The target is a colicin from Pseudomonadota.

Target sequence: MIFVTGLPDWLVACFRIALLGEIYQNIRAIAVGYSEGSELLIRYYLDREPTDFDRESAEIVITNLEAAITEVRLSKVDVECIYTSDLQRDLPPLSGFIYARREIS

Starting binder: DNEMEKHFEFMLEVLNLMIKLGEKEGDKRIKKHGKILKKKLKRLYKEQDDRIYGIPYVAANLLGVENPDDLKSFNKKKLN

Computed backbone of the complex, before any changes:
């Protein structure tokens, strides 16, 4: 999957709505990959091994997102939940981050 | 006091009908989203979280209903 560089403004606005009330302490960052074919990958970087709660929470964000989108019909939406201890600056951003928690180390 | 309980019971009925509509019309996307919203509804109710009042807007948008207040009419039209 080939992602564009940067996220369209309309998509960022939709994610802003989709994420209200859906951020919790274990989410280190959320990166989004978006393709010219309207394919979407939402990647959660977590500070723990993914649980069913984490996967369900990501699915809720997808449902919120699809309810908010009026611009296009997404052809594919995938989610990945990844545990990582990597430095935040080293996390792959895909097309761009939509959330990054403040980390002090 | 029991406003949130009445809201929960109404939206549970709406989401169950949304799932049934998805099944009847072979719309896997509507069925999936209905199930996800039902889980969210239950979690927010358990937590007594006021964001439960946002669920009708998400459901209305997914169902193509212009105003969440029309969800009552939507139920009657689609399943009767």
């Amino acid at each position: 999957m080939i992602f564009v560089t940067g996220l369209p403004d309309w998509l960022v606005a939709c994610f802003r709505i989709a994420l209200l009330g859906e951020i919790y302490q274990n989410i280190r960052a959320i990166a989004v990959g978006y393709s010219e074919g309207s394919e979407l990958l939402i990647r959660y970087y977590l500070d723990r091994e993914p649980t069913d709660f984490d996967r369900e929470s990501a699915e809720i964000v997808i449902t919120n997102l699809e309810a908010a989108i009026t611009e296009v019909r997404l052809s594919k939406v995938d989610v990945e939940c990844i545990y990582t201890s990597d430095l935040q600056r080293d996390l792959p951003p895909l097309s761009g981050f939509i959330y990054a928690r403040r980390e002090i180390s | 006091d029991n406003e949130m309980e009445k809201h929960f019971e109404f939206m549970l009925e709406v989401l169950n009908l949304m799932i049934k509509l998805g099944e009847k019309e072979g719309d896997k996307r509507i069925k999936k989203h209905g199930k996800i919203l039902k889980k969210k509804l239950k979690r927010l109710y358990k937590e007594q979280d006021d964001r439960i009042y946002g669920i009708p807007y998400v459901a209305a948008n997914l169902l193509g209903v212009e105003n969440p207040d029309d969800l009552k009419s939507f139920n009657k039209k689609k399943l009767n």

All structures and binding outcomes described here were computed, not measured in an experiment.

## Variant 1: K40→T/R51→N

The predicted interaction suffered badly with the binder mutations K40→T/R51→N. In the starting design, which served as the first template, K40 on helix 2 formed a salt bridge with target E22 and lay against target I60, while R51 on helix 3 rested on target G21. The variant could not be placed reliably, perhaps because its shorter, neutral side chains fell short of those partners.

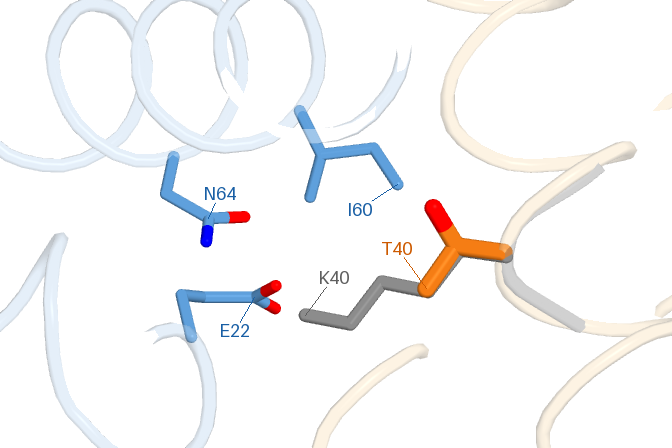
K40→T overlaid on the template's pose, with the old side chain gray, the new one orange and target E22, I60 and N64 blue. Dashes in these pictures mark polar contacts in a single prediction; a bond that most other predictions lack is treated as absent in the text.

## Variant 2: K32→R/L37→A

With K32→R/L37→A, the modelled complex seemed more loosely bound, and its geometry was uncertain. On helix 2, K32 had paired with target E59 and L37 had leaned on target T63. Since arginine preserves the charge, lost leucine packing was the likelier cause, though neither mutation was tested alone.

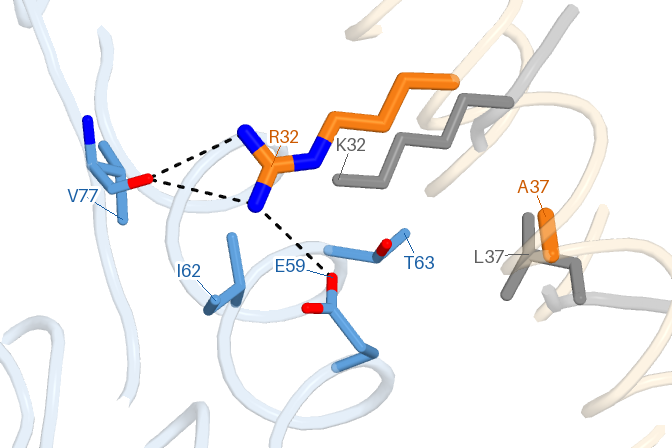
K32→R/L37→A with target E59, I62, T63 and V77.

## Variant 3: D50→E

After D50→E, the binder was expected to bind about equally well. Neither acidic side chain made lasting contact with the target from this helix 3 position, and the template was kept.

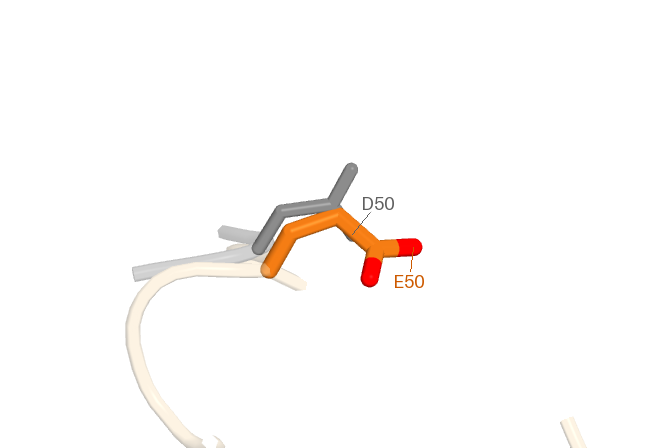
D50→E, with no target residue near enough to draw.

## Variant 4: R29→K/N61→D

In silico, the affinity of R29→K/N61→D was on par with the template's. On helix 2, lysine kept R29's salt bridge to target E66, losing a hydrogen bond to the target L74 backbone but also avoiding the like-charged target R73. On helix 3, D61 still touched target A67 without N61's hydrogen bond to its backbone. Binder H33 also lost its hydrogen bond to target E66. These bonds appeared dispensable or compensated, and the variant was not adopted.

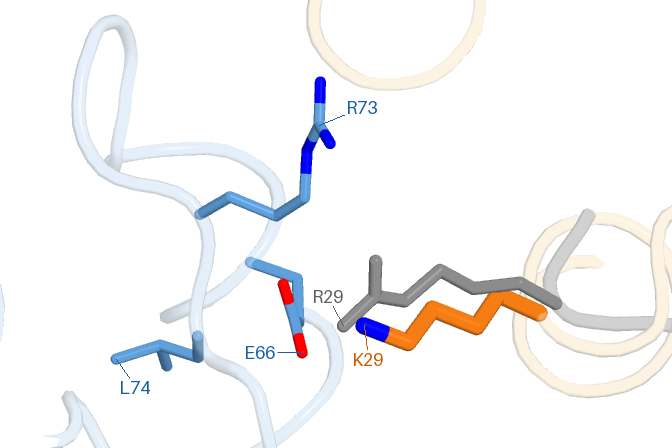
R29→K with target E66, R73 and L74.

## Variant 5: R29→N/K40→I

The computed effect of R29→N/K40→I was strongly unfavorable, and no dependable pose emerged. Both positive charges had paired with target glutamates, R29 with E66 and K40 with E22. Isoleucine might still pack against target I60, but neither replacement can form a salt bridge.

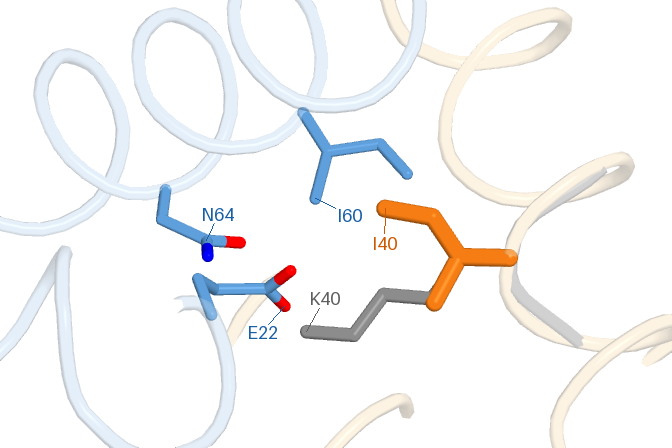
K40→I overlaid on the template's pose, with target E22, I60 and N64.

## Variant 6: R51→M/L62→E

The modelled interaction suffered with R51→M/L62→E, both on helix 3. R51 had contacted target G21, and L62 had covered target A67. A carboxylate would be a poor partner for alanine's methyl group, but the pose was uncertain and either mutation could have been responsible.

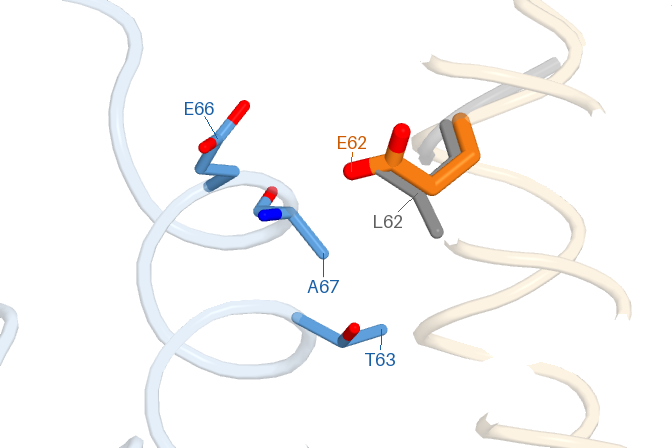
L62→E overlaid on the template's pose, with target T63, E66 and A67.

## Variant 7: K40→A

With K40→A alone, the predicted complex seemed looser and had no well-defined arrangement. This isolated K40 as a contributor. Lysine offered both a hydrocarbon stem for target I60 and a charged tip for target E22, and alanine presumably replaced neither.

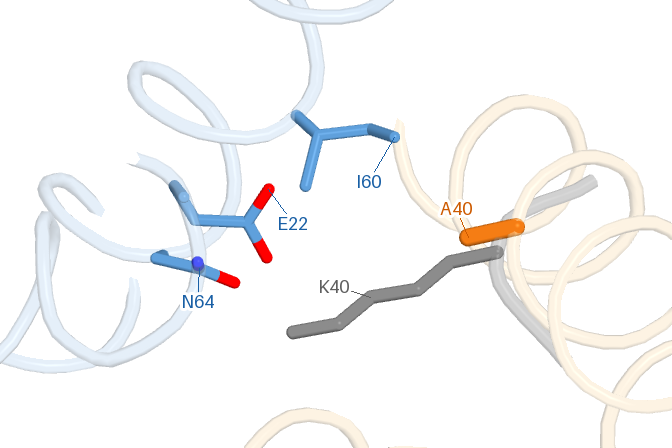
K40→A with target E22, I60 and N64.

## Variant 8: K32→L/K40→R

Given K32→L/K40→R, the binder was predicted to bind about as well as before. R40 reproduced lysine's contacts with target E22 and I60, suggesting that either long, basic residue suits the site. L32 gave up the salt bridge to target E59 and found no steady substitute, so that bridge looked nonessential. The template stayed unchanged.

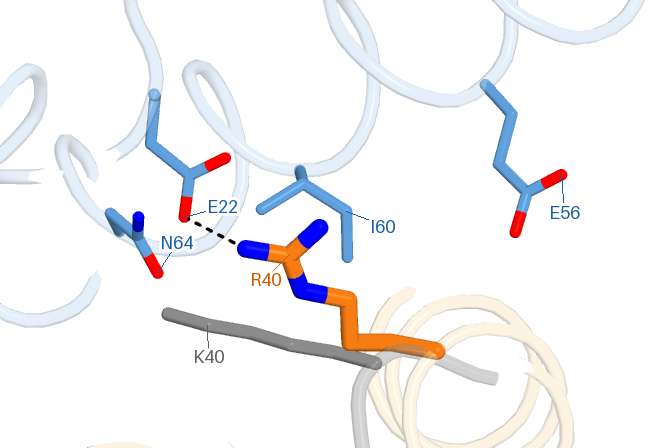
K40→R with target E22, E56, I60 and N64.

## Variant 9: P56→S

The computed affinity of P56→S roughly matched the template's. Replacing a proline can relieve strain in a helix, but no benefit appeared here in helix 3, and neither residue consistently touched the target.

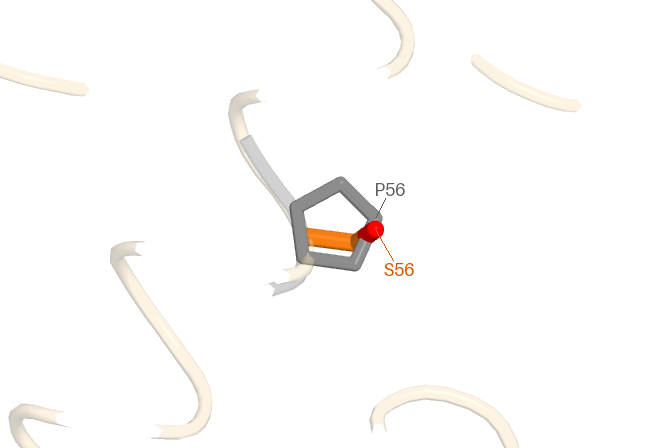
P56→S, with no target residue within drawing range.

## Variant 10: K20→E

The predicted effect of K20→E was essentially null. This helix 1 position had no stable target partner before or after, which probably explains why it tolerated a charge reversal.

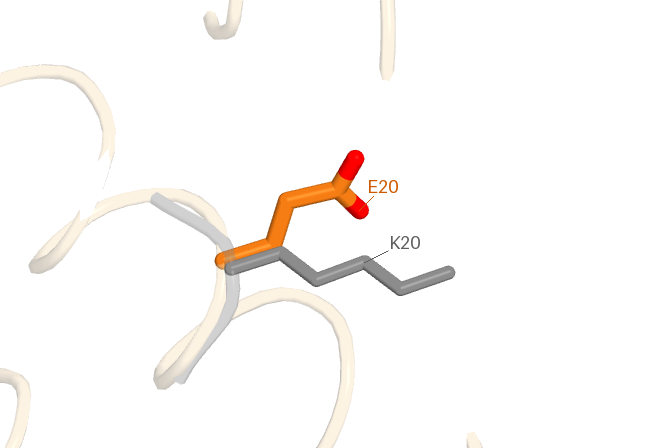
K20→E, with no target residue close enough to show.

## Variant 11: I36→V/D50→E

The predicted interaction benefited from I36→V/D50→E, which became the template. On helix 2, valine packed against target E59 and I60 just as isoleucine had, while binder E50 still lacked a steady partner. Because D50→E alone had been neutral, the smaller side chain at 36 was the likely source of the gain, although its unchanged partners did not explain why.

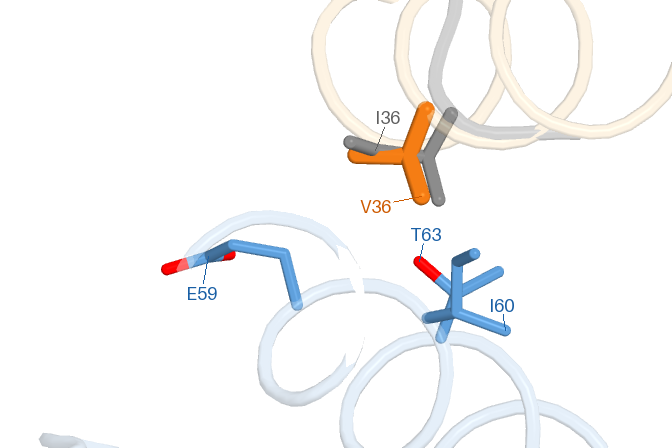
I36→V with target E59, I60 and T63.

## Variant 12: L37→R/L62→N

With L37→R/L62→N, the modelled complex seemed far more loosely bound. The leucines had rested on target T63 and A67, respectively. Charged or polar replacements plausibly spoiled the packing over these small residues, though no trustworthy pose was available to confirm it.

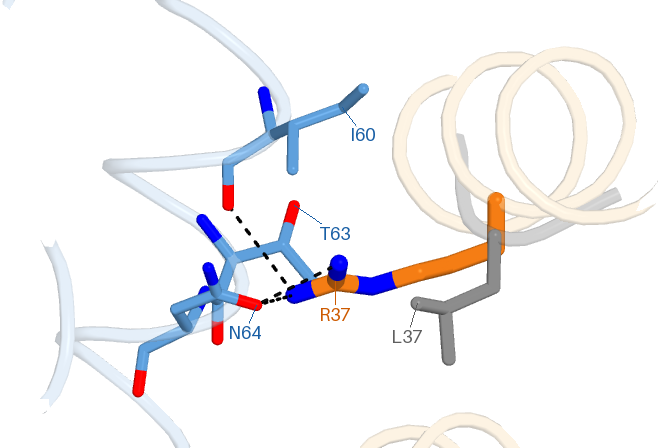
L37→R with target I60, T63 and N64.

## Variant 13: R51→T/V58→Y

After R51→T/V58→Y, the binder was expected to bind much worse, and its placement was unclear. In the new template, R51 both touched target G21 and hydrogen-bonded to its backbone, while V58 on helix 3 only grazed target T63, N64 and A67. Threonine may have been too short, tyrosine too bulky, or both.

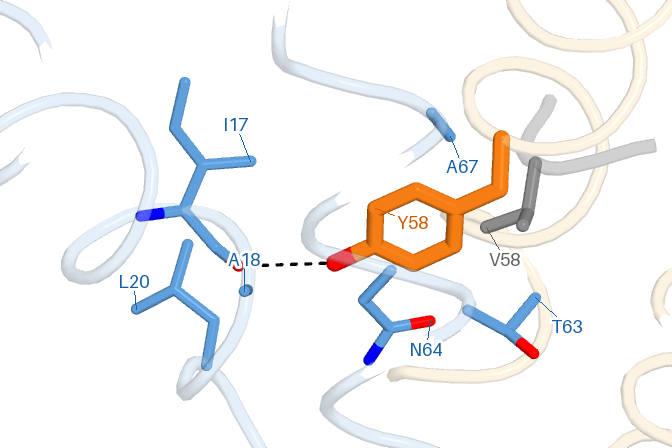
V58→Y with target I17, A18, L20, T63, N64 and A67.

## Variant 14: R43→E/R51→L

In silico, affinity declined sharply with R43→E/R51→L, leaving no reliable pose. R43 on helix 2 merely brushed target I60 in this template, but had paired with target E22 in the starting design. Glutamate there might be repelled, and a leucine side chain at 51 cannot hydrogen-bond to target G21.

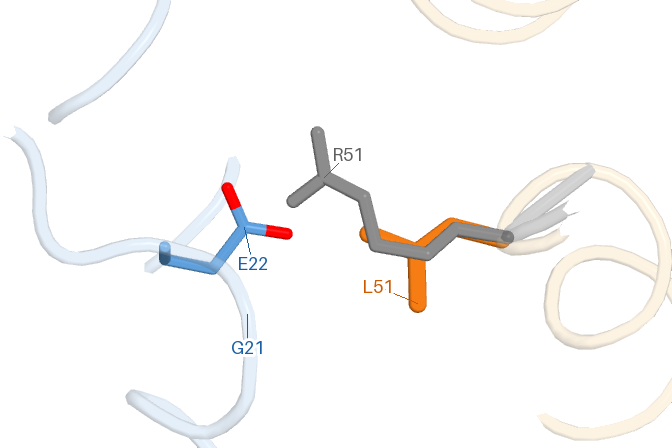
R51→L overlaid on the template's pose, with target G21 and E22.

## Variant 15: L37→T/K40→M

The computed effect of L37→T/K40→M was highly unfavorable, with the binding geometry unresolved. Threonine offers less nonpolar surface to target T63, and methionine approximates lysine's length without the charge that engaged target E22. Either loss could have contributed.

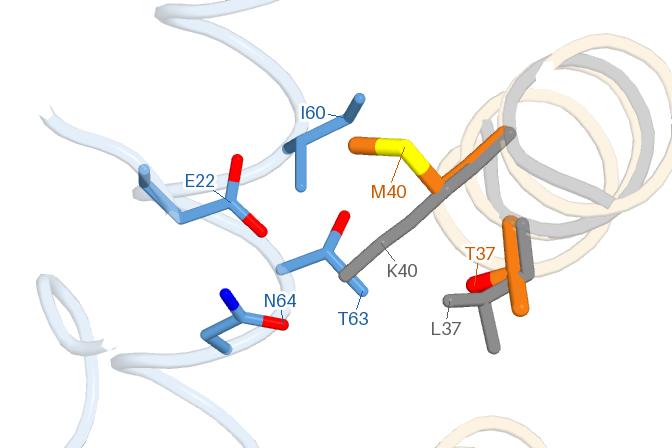
L37→T/K40→M overlaid on the template's pose, with target E22, I60, T63 and N64.

## Variant 16: R29→G/N61→K

The modelled interaction suffered greatly with R29→G/N61→K. Glycine removed the side chain that had bonded to target E66 and the target L74 backbone, and it tends to destabilize helices. Lysine added a charge where N61 had met target A67. These possible costs could not be separated, and the pose was uncertain.

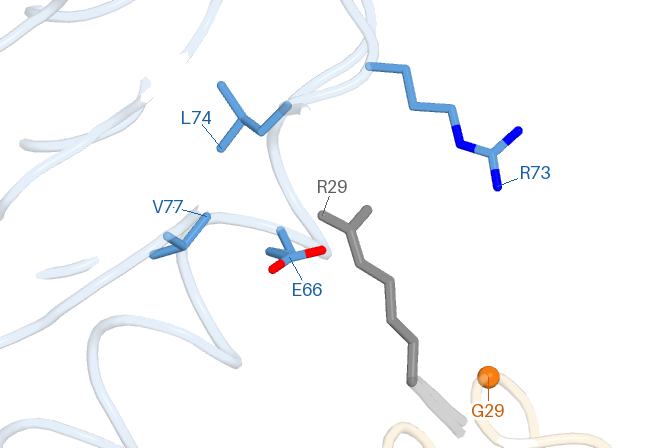
R29→G overlaid on the template's pose, with target E66, R73, L74 and V77.

## Variant 17: R29→K/S73→E

With R29→K/S73→E, the predicted complex seemed more tightly bound, and both mutations entered the template. K29 retained the bonds to target E66 and the target L74 backbone despite lying near the positive target R73, and binder L62 gained packing against target E66. Binder position 73, on helix 4, had no persistent target contact either way. The added packing may have helped, but neither mutation could be credited alone.

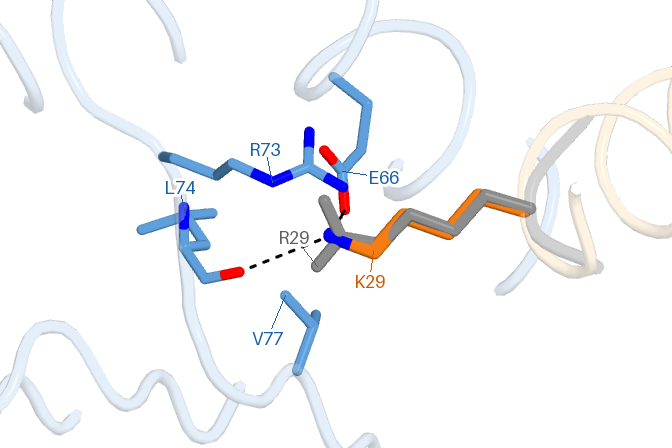
R29→K with target E66, R73, L74 and V77.

## Variant 18: H33→L/V36→S

Given H33→L/V36→S, the binder was predicted to bind far worse and could not be positioned with confidence. H33 on helix 2 had hydrogen-bonded to target T63 and nestled against it and target E66, while V36 covered target E59 and I60. Leucine cannot supply that bond and serine offers little nonpolar surface, so both may have weakened the center of the interface.

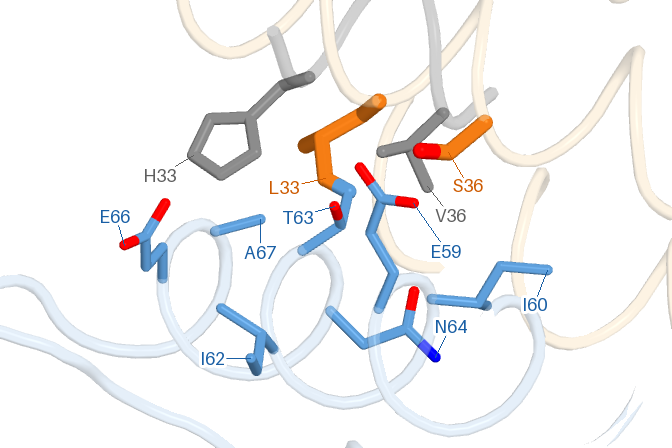
H33→L/V36→S with target E59, I60, I62, T63, N64, E66 and A67.

## Variant 19: V58→Q

The computed affinity of V58→Q improved greatly over the template's, and the mutation was kept. Where valine had scarcely reached the target, glutamine hydrogen-bonded to target N64 and packed against target A67. Its flexible, amide-tipped chain apparently supplied reach without a ring's bulk.

Nearby contacts shifted too. Binder K40 traded its salt bridge with target E22 for a hydrogen bond to target N64, binder R43 took over the bridge, and binder V36 gained contact with target T63. Binder K29 and R51 lost their hydrogen bonds to the target backbone.

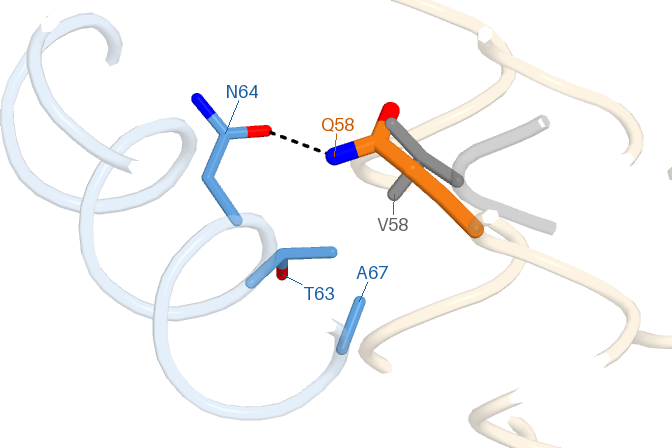
V58→Q with target T63, N64 and A67.

## The final design

The best design carried R29→K/I36→V/D50→E/V58→Q/S73→E. It was predicted to bind far better than the starting binder, with a confidently modelled interface.

Final binder: DNEMEKHFEFMLEVLNLMIKLGEKEGDKKIKKHGKVLKKKLKRLYKEQDERIYGIPYQAANLLGVENPDDLKEFNKKKLN

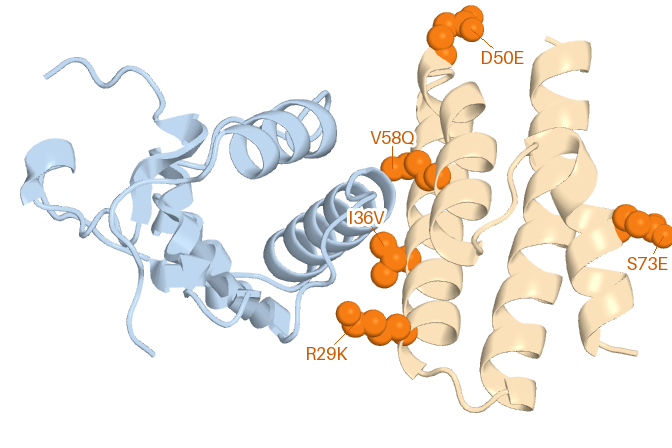
The final complex, with the target pale blue, the binder pale orange and side chains that differ from the start as orange spheres.

The predictions favored a binder whose helices 2 and 3 cover the target helix running through E59, I60, T63, N64, E66 and A67. Nonpolar packing came from binder V36, L37 and L62. Hydrogen bonds came from binder H33 to target T63, binder N61 to the target A67 backbone, and binder Q58 to target N64, with glutamine at 58 giving the clearest single gain.

Around this core, the predictions favored positive side chains facing the target's glutamates. In the final model, binder K29, K32, K39 and R43 paired with target E66, E59, E56 and E22, respectively, although the bridge from 32 had looked expendable. Lysine or arginine suited binder positions 29 and 40, while the substitutions tried at 20, 50 and 56 made little difference alone.

The clearest change to avoid was removing the long, basic side chain at binder position 40. Predicted binding also fell in every variant that removed the charge at 29, replaced H33, L37, R51 or L62, or introduced S36, E43, Y58 or K61, but those warnings rest on paired mutations.